# Antibody substitutions at the surface of ribonuclease VapC9

The target is ribonuclease VapC9 from Archaeoglobus fulgidus: MEADRGRNNKVRCAVVDTNVLMYVYLNKADVVGQLREFGFSRFLITASVKRELEKLEMSLRGKEKVAARFALKLLEHFEVVETESEGDPSLIEAAEKYGCILITNDKELKRKAKQRGIPVGYLKEDKRVFVELLD

The starting antibody Fv, numbered sequentially along each chain, is: VH: QVQLVQSGAEVKKPGASVKVSCKASGYTITNYYSEWVRQAPRQGLEWMGEIQPQIGYKRLNQKFKDRVTMTRDTSTSTVYMELSSLRSEDTAVYYCARNYVKSDDDYWGQGTLVTVSS VL: DIVMTQTPLSLSVTPGQPASISCRSSQSLLYKSSKNLLYWYLHKPGQPPQLLIYEASNRASGVPDRFSGSGSGTDFTLKISRVEAEDVGVYYCMQNYLINPTFGGGTKVEIK

Computed backbone of the complex, before any changes:
Amino acid sequence: MEADRGRNNKVRCAVVDTNVLMYVYLNKADVVGQLREFGFSRFLITASVKRELEKLEMSLRGKEKVAARFALKLLEHFEVVETESEGDPSLIEAAEKYGCILITNDKELKRKAKQRGIPVGYLKEDKRVFVELLD
Amino acid sequence: QVQLVQSGAEVKKPGASVKVSCKASGYTITNYYSEWVRQAPRQGLEWMGEIQPQIGYKRLNQKFKDRVTMTRDTSTSTVYMELSSLRSEDTAVYYCARNYVKSDDDYWGQGTLVTVSS
Amino acid sequence: DIVMTQTPLSLSVTPGQPASISCRSSQSLLYKSSKNLLYWYLHKPGQPPQLLIYEASNRASGVPDRFSGSGSGTDFTLKISRVEAEDVGVYYCMQNYLINPTFGGGTKVEIK
Repeated sequence: MEADRGRNNKVRCAVVDTNVLMYVYLNKADVVGQLREFGFSRFLITASVKRELEKLEMSLRGKEKVAARFALKLLEHFEVVETESEGDPSLIEAAEKYGCILITNDKELKRKAKQRGIPVGYLKEDKRVFVELLD
Repeated sequence: QVQLVQSGAEVKKPGASVKVSCKASGYTITNYYSEWVRQAPRQGLEWMGEIQPQIGYKRLNQKFKDRVTMTRDTSTSTVYMELSSLRSEDTAVYYCARNYVKSDDDYWGQGTLVTVSS
Repeated sequence: DIVMTQTPLSLSVTPGQPASISCRSSQSLLYKSSKNLLYWYLHKPGQPPQLLIYEASNRASGVPDRFSGSGSGTDFTLKISRVEAEDVGVYYCMQNYLINPTFGGGTKVEIK
């Protein structure tokens, strides 16, 4: 994340759903690298969702546990923000407050984000990041 | 040489719309963010929004989100900002600017005066 | 929205003398513990705005080294070590921390 410092004079942010981060391990999906190529170099997670992932990691087994652990390792480099809401609503709240793109494959979360004018991205074939048009 | 040339000044009545163009030369607009900033008379600068044509990304200032539309035409290397339901307080000089994710370059158009009066 | 407050509102400076402009934000602009999403622009008469400083302290391409930015969190400063006639204009700080980037009210710099 620090590798691109000093050359991009505008910083644009992304809030990344933790399920998407697990696909970095599970499917070798370079989500962060693809977002950086699009110009998103500030990465946020809510404290609420990070805590939920920590609890989930403790209860998971096998490959999914390793994926959750890997996602938590990635989150060490994310900016952790506080929100009034918890869980998935906290991702919407953060994306709206900071003006970030929201990266999620959850259909309901995408719908809610679009209703608020929040740009949305998702993984296609669990590997490629695509950005949905707001219109 | 990178250059941004904007459309000419416009005079509009309240309630009308205005569409300002920003034609780029010396680069391909699809790979760049294009931003819009305005300045009302005797006031400071105000950010209006941005577009990245390649991925369809837009970020709009919440103050304007229901009235502003940002579009592009890659065949003419042109981006557009349209502001609807014009009010007298929308009288301003409107600037487009280019931002590139891999450089600290900052390029601006010459500005377009939009005057809203009855 | 984050309110950006600049002082002074105007400066009248003898050529060759230093100038200092203050910008204060209504909340911290610090991210990643070391970076600040604070920008300085110059709007010269008859020209479009131009970026001078990004992320509080980095000079943009082509900006003379007499311009320097400093500060962190909520308090930021732009310094011009030796003001020249070409530096006349209005200086704006801007934050890009929340959804709506906002500018300060501007500081007009003139030559005595």

All structures and outcomes here come from computational prediction, and none has been checked by experiment.

## The light-chain loops and heavy-chain position 33

Problem: Light-chain Y31 rests on target V11 and R42, light-chain Y97 contacts target R42, E79 and Y98, and light-chain L98 lies against target K97 and Y98. What does Y31I/Y97H/L98G do?

Solution: Predicted affinity falls, so the starting design remains the baseline. The isoleucine and histidine still reach target R42, but the glycine only grazes target Y98. Lost packing around target K97 and Y98 is a plausible cause.

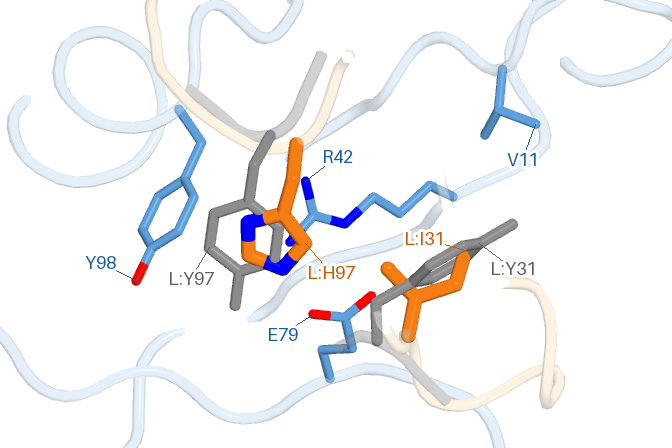
Light-chain Y97H/Y31I with target V11, R42, E79 and Y98, showing old side chains in gray, new ones in orange and the target in blue. These views use one predicted model apiece and draw its polar contacts as dashes; some don't hold up in repeat predictions, and the text doesn't count them.

Problem: Heavy-chain Y33 leans on target R12 and hydrogen-bonds to the backbone of target F38. How does Y33W fare?

Solution: The prediction is essentially unchanged, and the baseline stays. Tryptophan keeps both interactions and adds packing against target F38 and F40, so a broader footprint alone seems to bring little here.

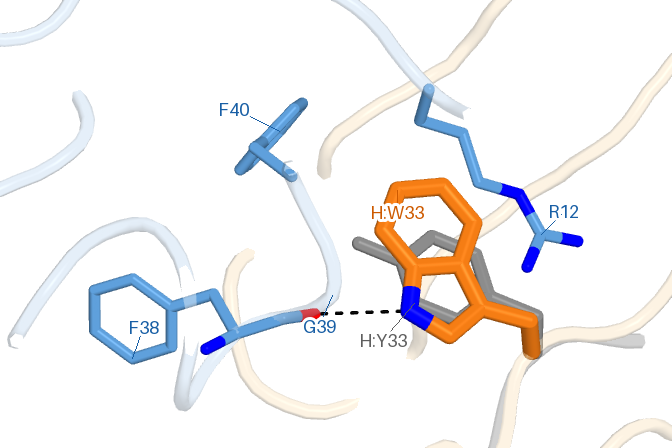
Heavy-chain Y33W with target R12, F38, G39 and F40.

## CDR-H3 and the surrounding loops

Problem: Heavy-chain S34 and Q52 make no lasting contact, heavy-chain V101 touches target G39, and light-chain K32 pairs with target E2 near the like-charged target R36. What follows from heavy-chain S34I/Q52N/V101I with light-chain K32S?

Solution: The candidate is computed to be level with the baseline and is not kept. In a shifted pose, the asparagine bonds to the target F38 backbone, heavy-chain I101 meets target N9, and the serine loses contact. Gains and losses may cancel.

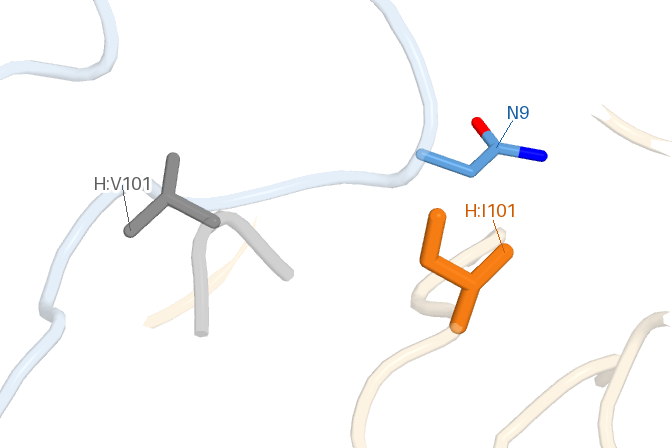
Heavy-chain V101I with target N9, the old binder overlaid on the new pose.

Problem: Heavy-chain N99 hydrogen-bonds to target N9 and R12, heavy-chain V101 touches target G39, and light-chain K32 and Y54 meet target E2 and N9 respectively. What about heavy-chain N99W/V101L with light-chain K32T/Y54P?

Solution: It comes out behind in the prediction. Both new heavy-chain residues settle against target K10, both light-chain positions disengage, and the pose moves. The cost may lie in heavy-chain E35 losing its salt bridge to target K10 and heavy-chain I55 leaving target F40 and V131.

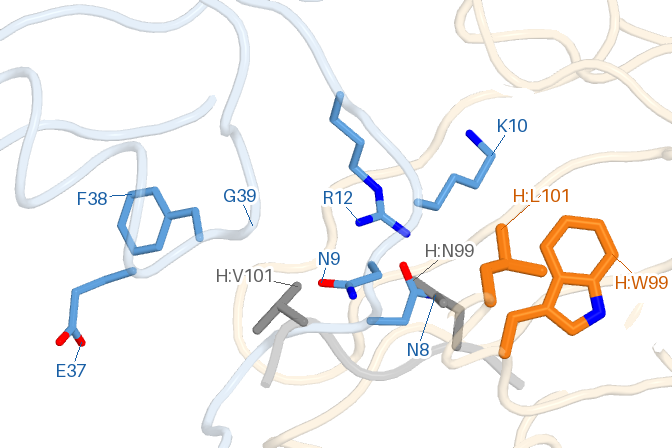
Heavy-chain N99W/V101L with target N8, N9, K10, R12 and G39.

Problem: Light-chain Y31 and L37 cover target V11 and R42, light-chain Y97 engages target R42, E79 and Y98, and light-chain K35 has no regular partner. How does Y31L/K35N/L37W/Y97D compare?

Solution: It is predicted to bind far more weakly, and its placement is too uncertain to yield contacts. Removing two aromatic rings while adding bulk at light-chain position 37 may spoil the fit around target R42.

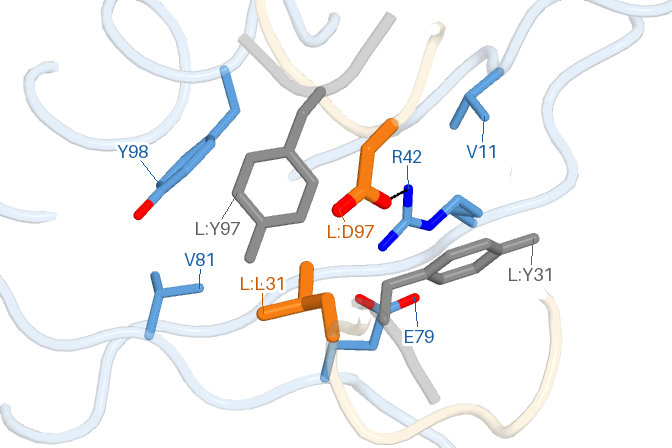
Light-chain Y31L/Y97D with target V11, R42, E79 and Y98.

Problem: Heavy-chain E50 and K102 form salt bridges with target R12 and E37 respectively, heavy-chain D104 contacts target N9, and light-chain L98 meets target K97 and Y98. What happens with heavy-chain E50W/K102D/D104K plus light-chain L98Y?

Solution: Predicted affinity falls steeply, and no reliable pose emerges. Removing one charge and reversing two probably upsets the electrostatic match, though no single substitution can be blamed.

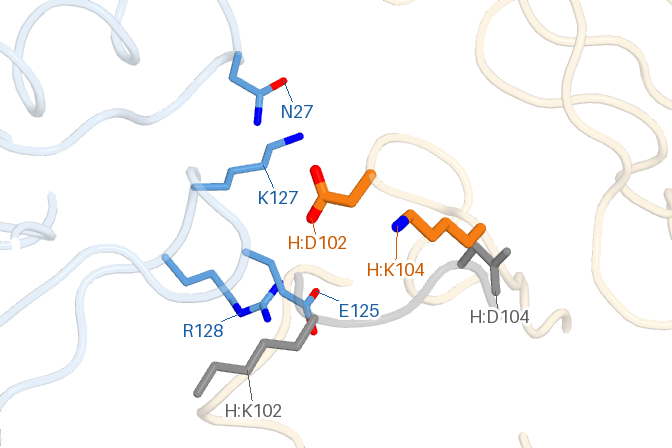
Heavy-chain K102D/D104K with target N27, E125, K127 and R128, the old binder overlaid on the new pose.

Problem: Heavy-chain S103 and light-chain I99 make backbone hydrogen bonds to target R7 and K97 respectively, while light-chain Y31 covers target V11 and R42. What does heavy-chain S103D with light-chain Y31F/I99P do?

Solution: The combination is computed to be unfavorable. The pose shifts, and although the phenylalanine keeps the tyrosine's partners, the aspartate disengages and the proline only brushes the target. Proline has no backbone NH to donate, which may explain the lost bond to target K97.

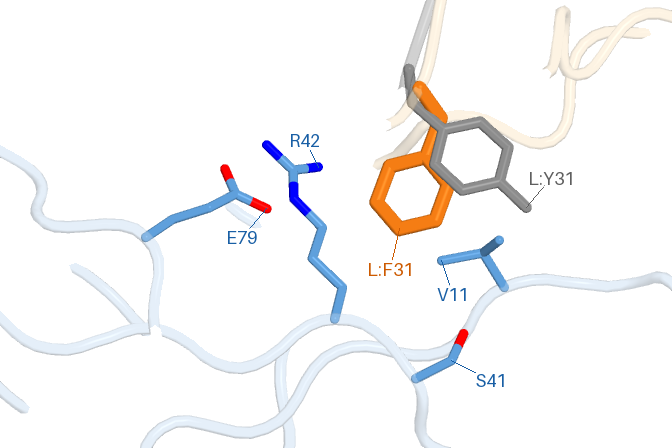
Light-chain Y31F with target V11, S41, R42 and E79, the old binder overlaid on the new pose.

## Around target F38, G39 and F40

Problem: Heavy-chain Y33 contacts target R12 and F38. In the same chain, Y100 grazes target N8, V101 touches target G39 and D104 meets target N9. How does Y33W/Y100E/V101I/D104T fare?

Solution: Predicted affinity rises, and this candidate becomes the baseline. The tryptophan covers target R12, G39 and F40, the isoleucine reaches target F38 and G39, and the threonine keeps the backbone bond to target N9. Fuller burial of the nonpolar patch may help. Y33W was neutral alone, so the gain probably needs at least one of its companions.

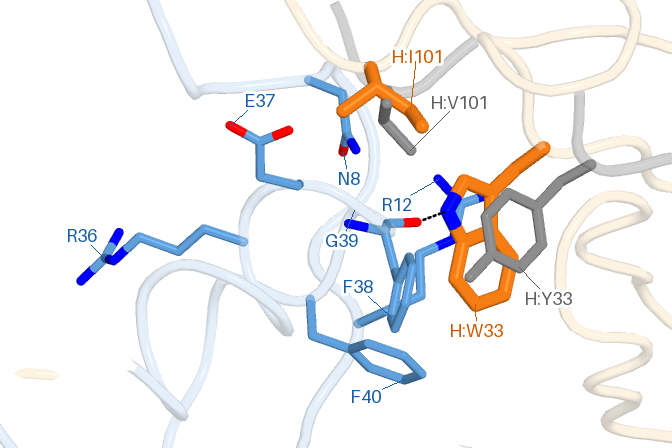
Heavy-chain V101I/Y33W with target R12, F38, G39 and F40.

Problem: Heavy-chain W33 now contacts target R12 and F38 through F40, light-chain Y31 rests on target R42, and light-chain I99 meets target K97 and G99. What about heavy-chain W33F with light-chain Y31I/I99R?

Solution: This candidate is predicted to bind more tightly and is carried forward. The phenylalanine lies against target R12, F38 and G39 without a hydrogen bond, the isoleucine stays on target R42, and the arginine keeps the backbone bond to target K97. A compact nonpolar ring may suit the site, but the contacts do not clearly explain the gain.

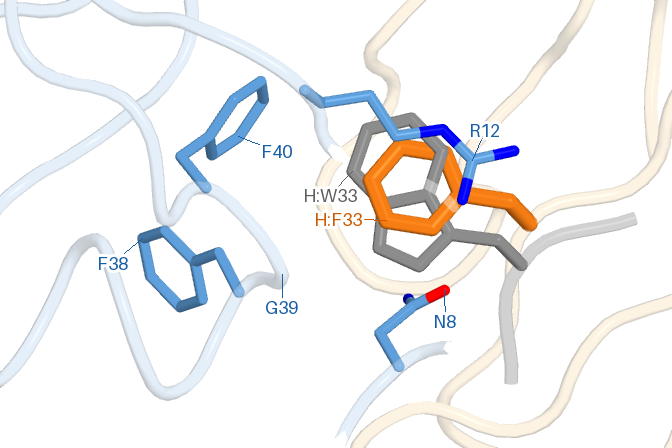
Heavy-chain W33F with target R12, F38, G39 and F40.

## CDR-H2 and its neighbors

Problem: In the heavy chain, F33 touches target R12, F38 and G39, Y57 spans target F40, I101 and P119, and K102 meets target G6. Light-chain L98 sits on target K97 and Y98. What does heavy-chain F33Y/Y57V/K102N with light-chain L98Y bring?

Solution: The prediction puts it behind the baseline. Heavy-chain Y33 retains only target R12, and the shorter valine no longer reaches target I101. Thinner nonpolar packing is a likely contributor, as is a lost salt bridge between heavy-chain E35 and target R12.

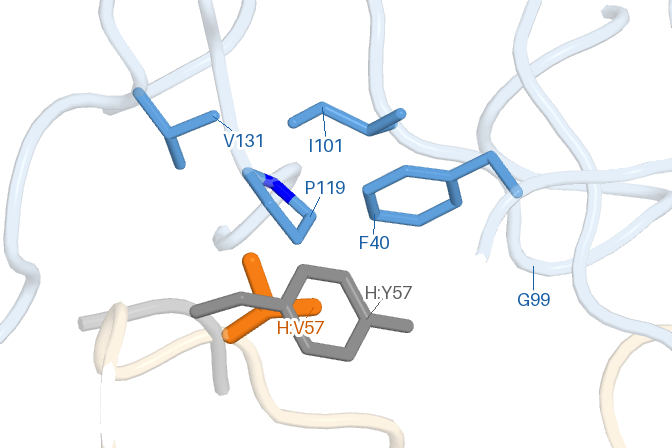
Heavy-chain Y57V with target F40, I101, P119 and V131.

Problem: Heavy-chain G56 lies just within reach of target V131 and L133. What is the effect of G56M?

Solution: Predicted affinity rises slightly, and the substitution joins the baseline. Methionine lies against target L133 and heavy-chain I55 regains target F40, although heavy-chain K58 loses its salt bridge to target D135. The flexible nonpolar side chain probably extends the hydrophobic contact.

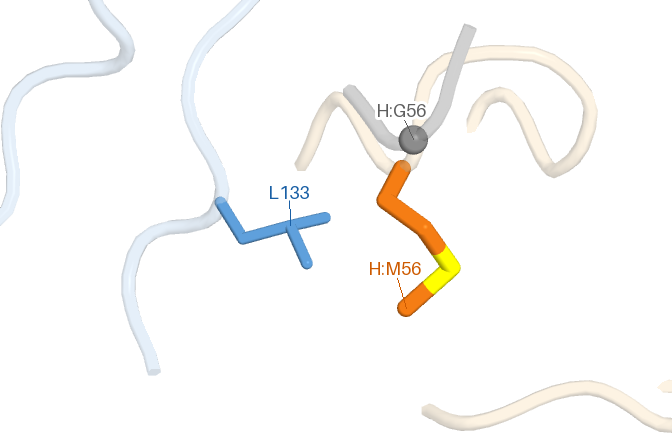
Heavy-chain G56M with target L133.

Problem: In the heavy chain, E50 pairs with target R12, N99 bonds to target N8 and R12, I101 contacts target N8, F38 and G39, and S103 skims target G6 through N9. How does E50W/N99Q/I101T/S103T compare?

Solution: It is computed to be strongly unfavorable. Tryptophan touches target R12 but cannot balance its charge, glutamine bonds to the backbone of target N9 and K10, and heavy-chain T101 leaves target F38 and G39. Depriving target R12 of two polar partners may be especially costly.

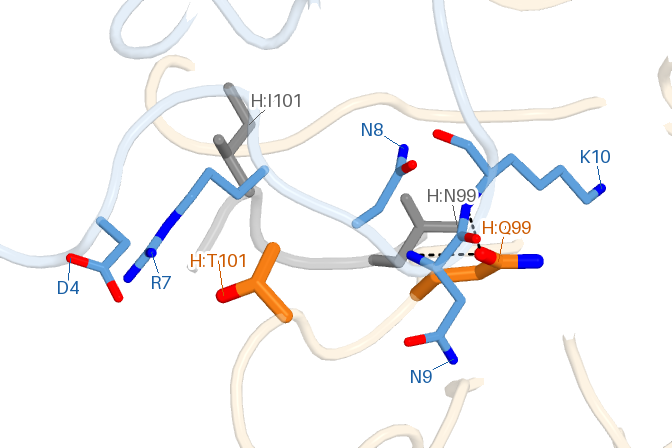
Heavy-chain I101T/N99Q with target R7, N8, N9 and K10, the old binder overlaid on the new pose.

## Around target K10, V11 and R12

Problem: Heavy-chain F33 touches target R12 and G39. Heavy-chain E100 and I101 bond through their backbones to target N8, as light-chain R99 does to target K97 and Y98. What happens with heavy-chain F33W/E100Y/I101V plus light-chain R99P?

Solution: Much weaker binding is predicted. The tryptophan bonds to the target F38 backbone, but both bonds to target N8 disappear and the valine moves to target G6. The proline packs without hydrogen bonding, so lost backbone anchoring in both chains may explain the drop.

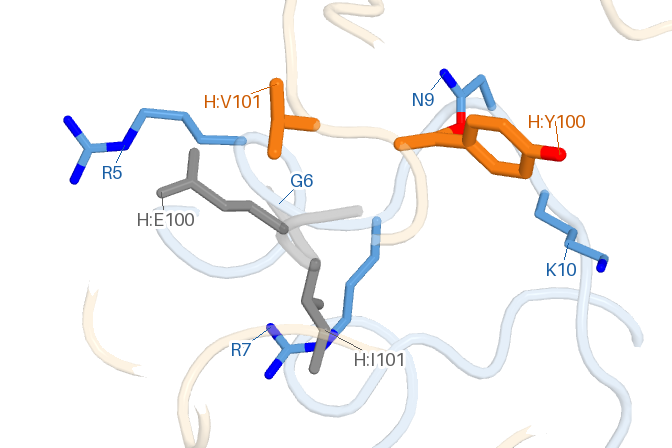
Heavy-chain I101V/E100Y with target G6, R7, N9 and K10, the old binder overlaid on the new pose.

Problem: With heavy-chain F33 resting on target R12 and G39, what does F33Y do alone?

Solution: Predicted affinity falls. Tyrosine gains a hydrogen bond to the target F38 backbone but leaves target G39, and heavy-chain I101 loses its packing against both. The added hydroxyl apparently disturbs the local fit more than its bond repays.

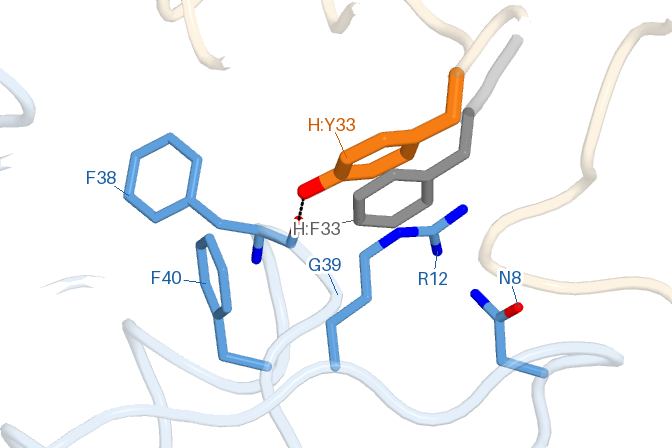
Heavy-chain F33Y with target R12, F38, G39 and F40.

Problem: In the heavy chain, F33 meets target R12 and G39, M56 touches target L133, and S103 skims target G6 through N9. How does F33W/M56G/S103G fare?

Solution: It comes out behind in the prediction. The tryptophan reaches target F38 and F40, and heavy-chain G103 gains backbone bonds to target G6, R7 and N9. These gains may be outweighed by lost packing on target L133 and by heavy-chain I55 and I101 leaving target F40 and F38 respectively.

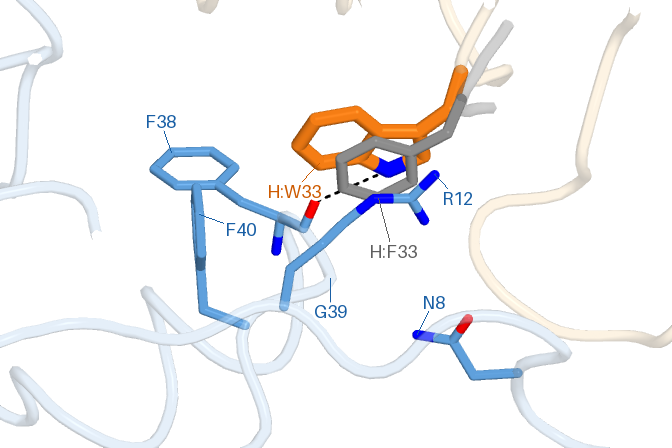
Heavy-chain F33W with target R12, F38, G39 and F40.

Problem: Heavy-chain F33 touches target R12 and G39, and heavy-chain D106 grazes target N9. Light-chain K32 runs along target E76 through E79, and light-chain R99 along target K97 through G99. What about heavy-chain F33E/D106E with light-chain K32S/R99P?

Solution: Predicted affinity falls sharply, leaving no trustworthy pose to inspect. Possible causes include the missing ring, serine's short reach and proline's inability to donate a hydrogen bond.

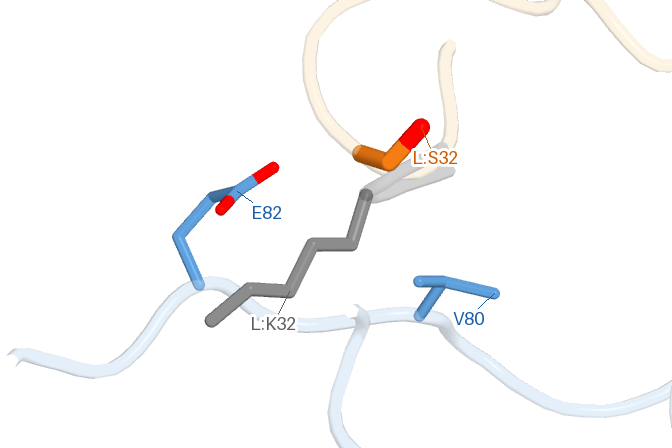
Light-chain K32S with target V80 and E82, the old binder overlaid on the new pose.

Problem: Light-chain N96 hydrogen-bonds to the backbone of target V11. What does N96V change?

Solution: Predicted affinity holds about steady, and the baseline is retained. Valine gives up the bond and rests against target K10, apparently an even trade.

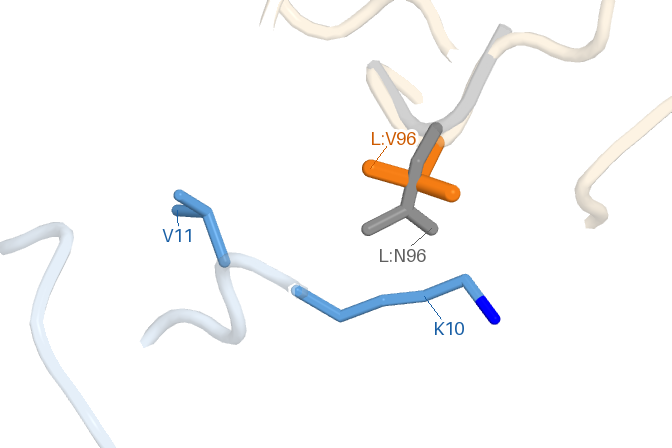
Light-chain N96V with target K10 and V11.

## The interface as a whole

The best design carries heavy-chain Y33F/G56M/Y100E/V101I/D104T and light-chain Y31I/I99R. It has a confidently modelled interface and is predicted to bind far more tightly than the start.

Its sequence is: VH: QVQLVQSGAEVKKPGASVKVSCKASGYTITNYFSEWVRQAPRQGLEWMGEIQPQIMYKRLNQKFKDRVTMTRDTSTSTVYMELSSLRSEDTAVYYCARNEIKSTDDYWGQGTLVTVSS VL: DIVMTQTPLSLSVTPGQPASISCRSSQSLLIKSSKNLLYWYLHKPGQPPQLLIYEASNRASGVPDRFSGSGSGTDFTLKISRVEAEDVGVYYCMQNYLRNPTFGGGTKVEIK

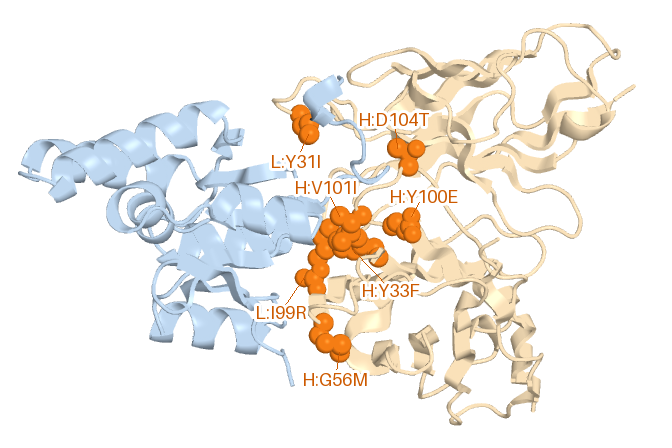
The final complex, with the target in pale blue, the binder in pale orange and side chains that differ from the start as orange spheres.

The predictions favor nonpolar packing beside well-matched charges. In the heavy chain, acidic E35 and E50 together balance target K10 and R12, supported by hydrogen bonding from heavy-chain N99. Heavy-chain position 33 prefers phenylalanine to tyrosine, and heavy-chain I101 covers target F38 and G39, though its contribution is never isolated. Heavy-chain I55, M56 and Y57 extend the hydrophobic surface across target F40, P119, V131 and L133.

In the light chain, the favored arrangement puts nonpolar or aromatic side chains at positions 31, 37 and 97 around target R42, leucine at position 98, and a residue at position 99 whose backbone can bond to target K97. Light-chain position 96 accepts asparagine or valine.

Heavy-chain E50W and proline at light-chain position 99 appear only in combinations computed to be unfavorable and are best avoided, although neither is tested alone. The predictions also discourage adding hydrogen bonds at the expense of packing around target F38 and G39.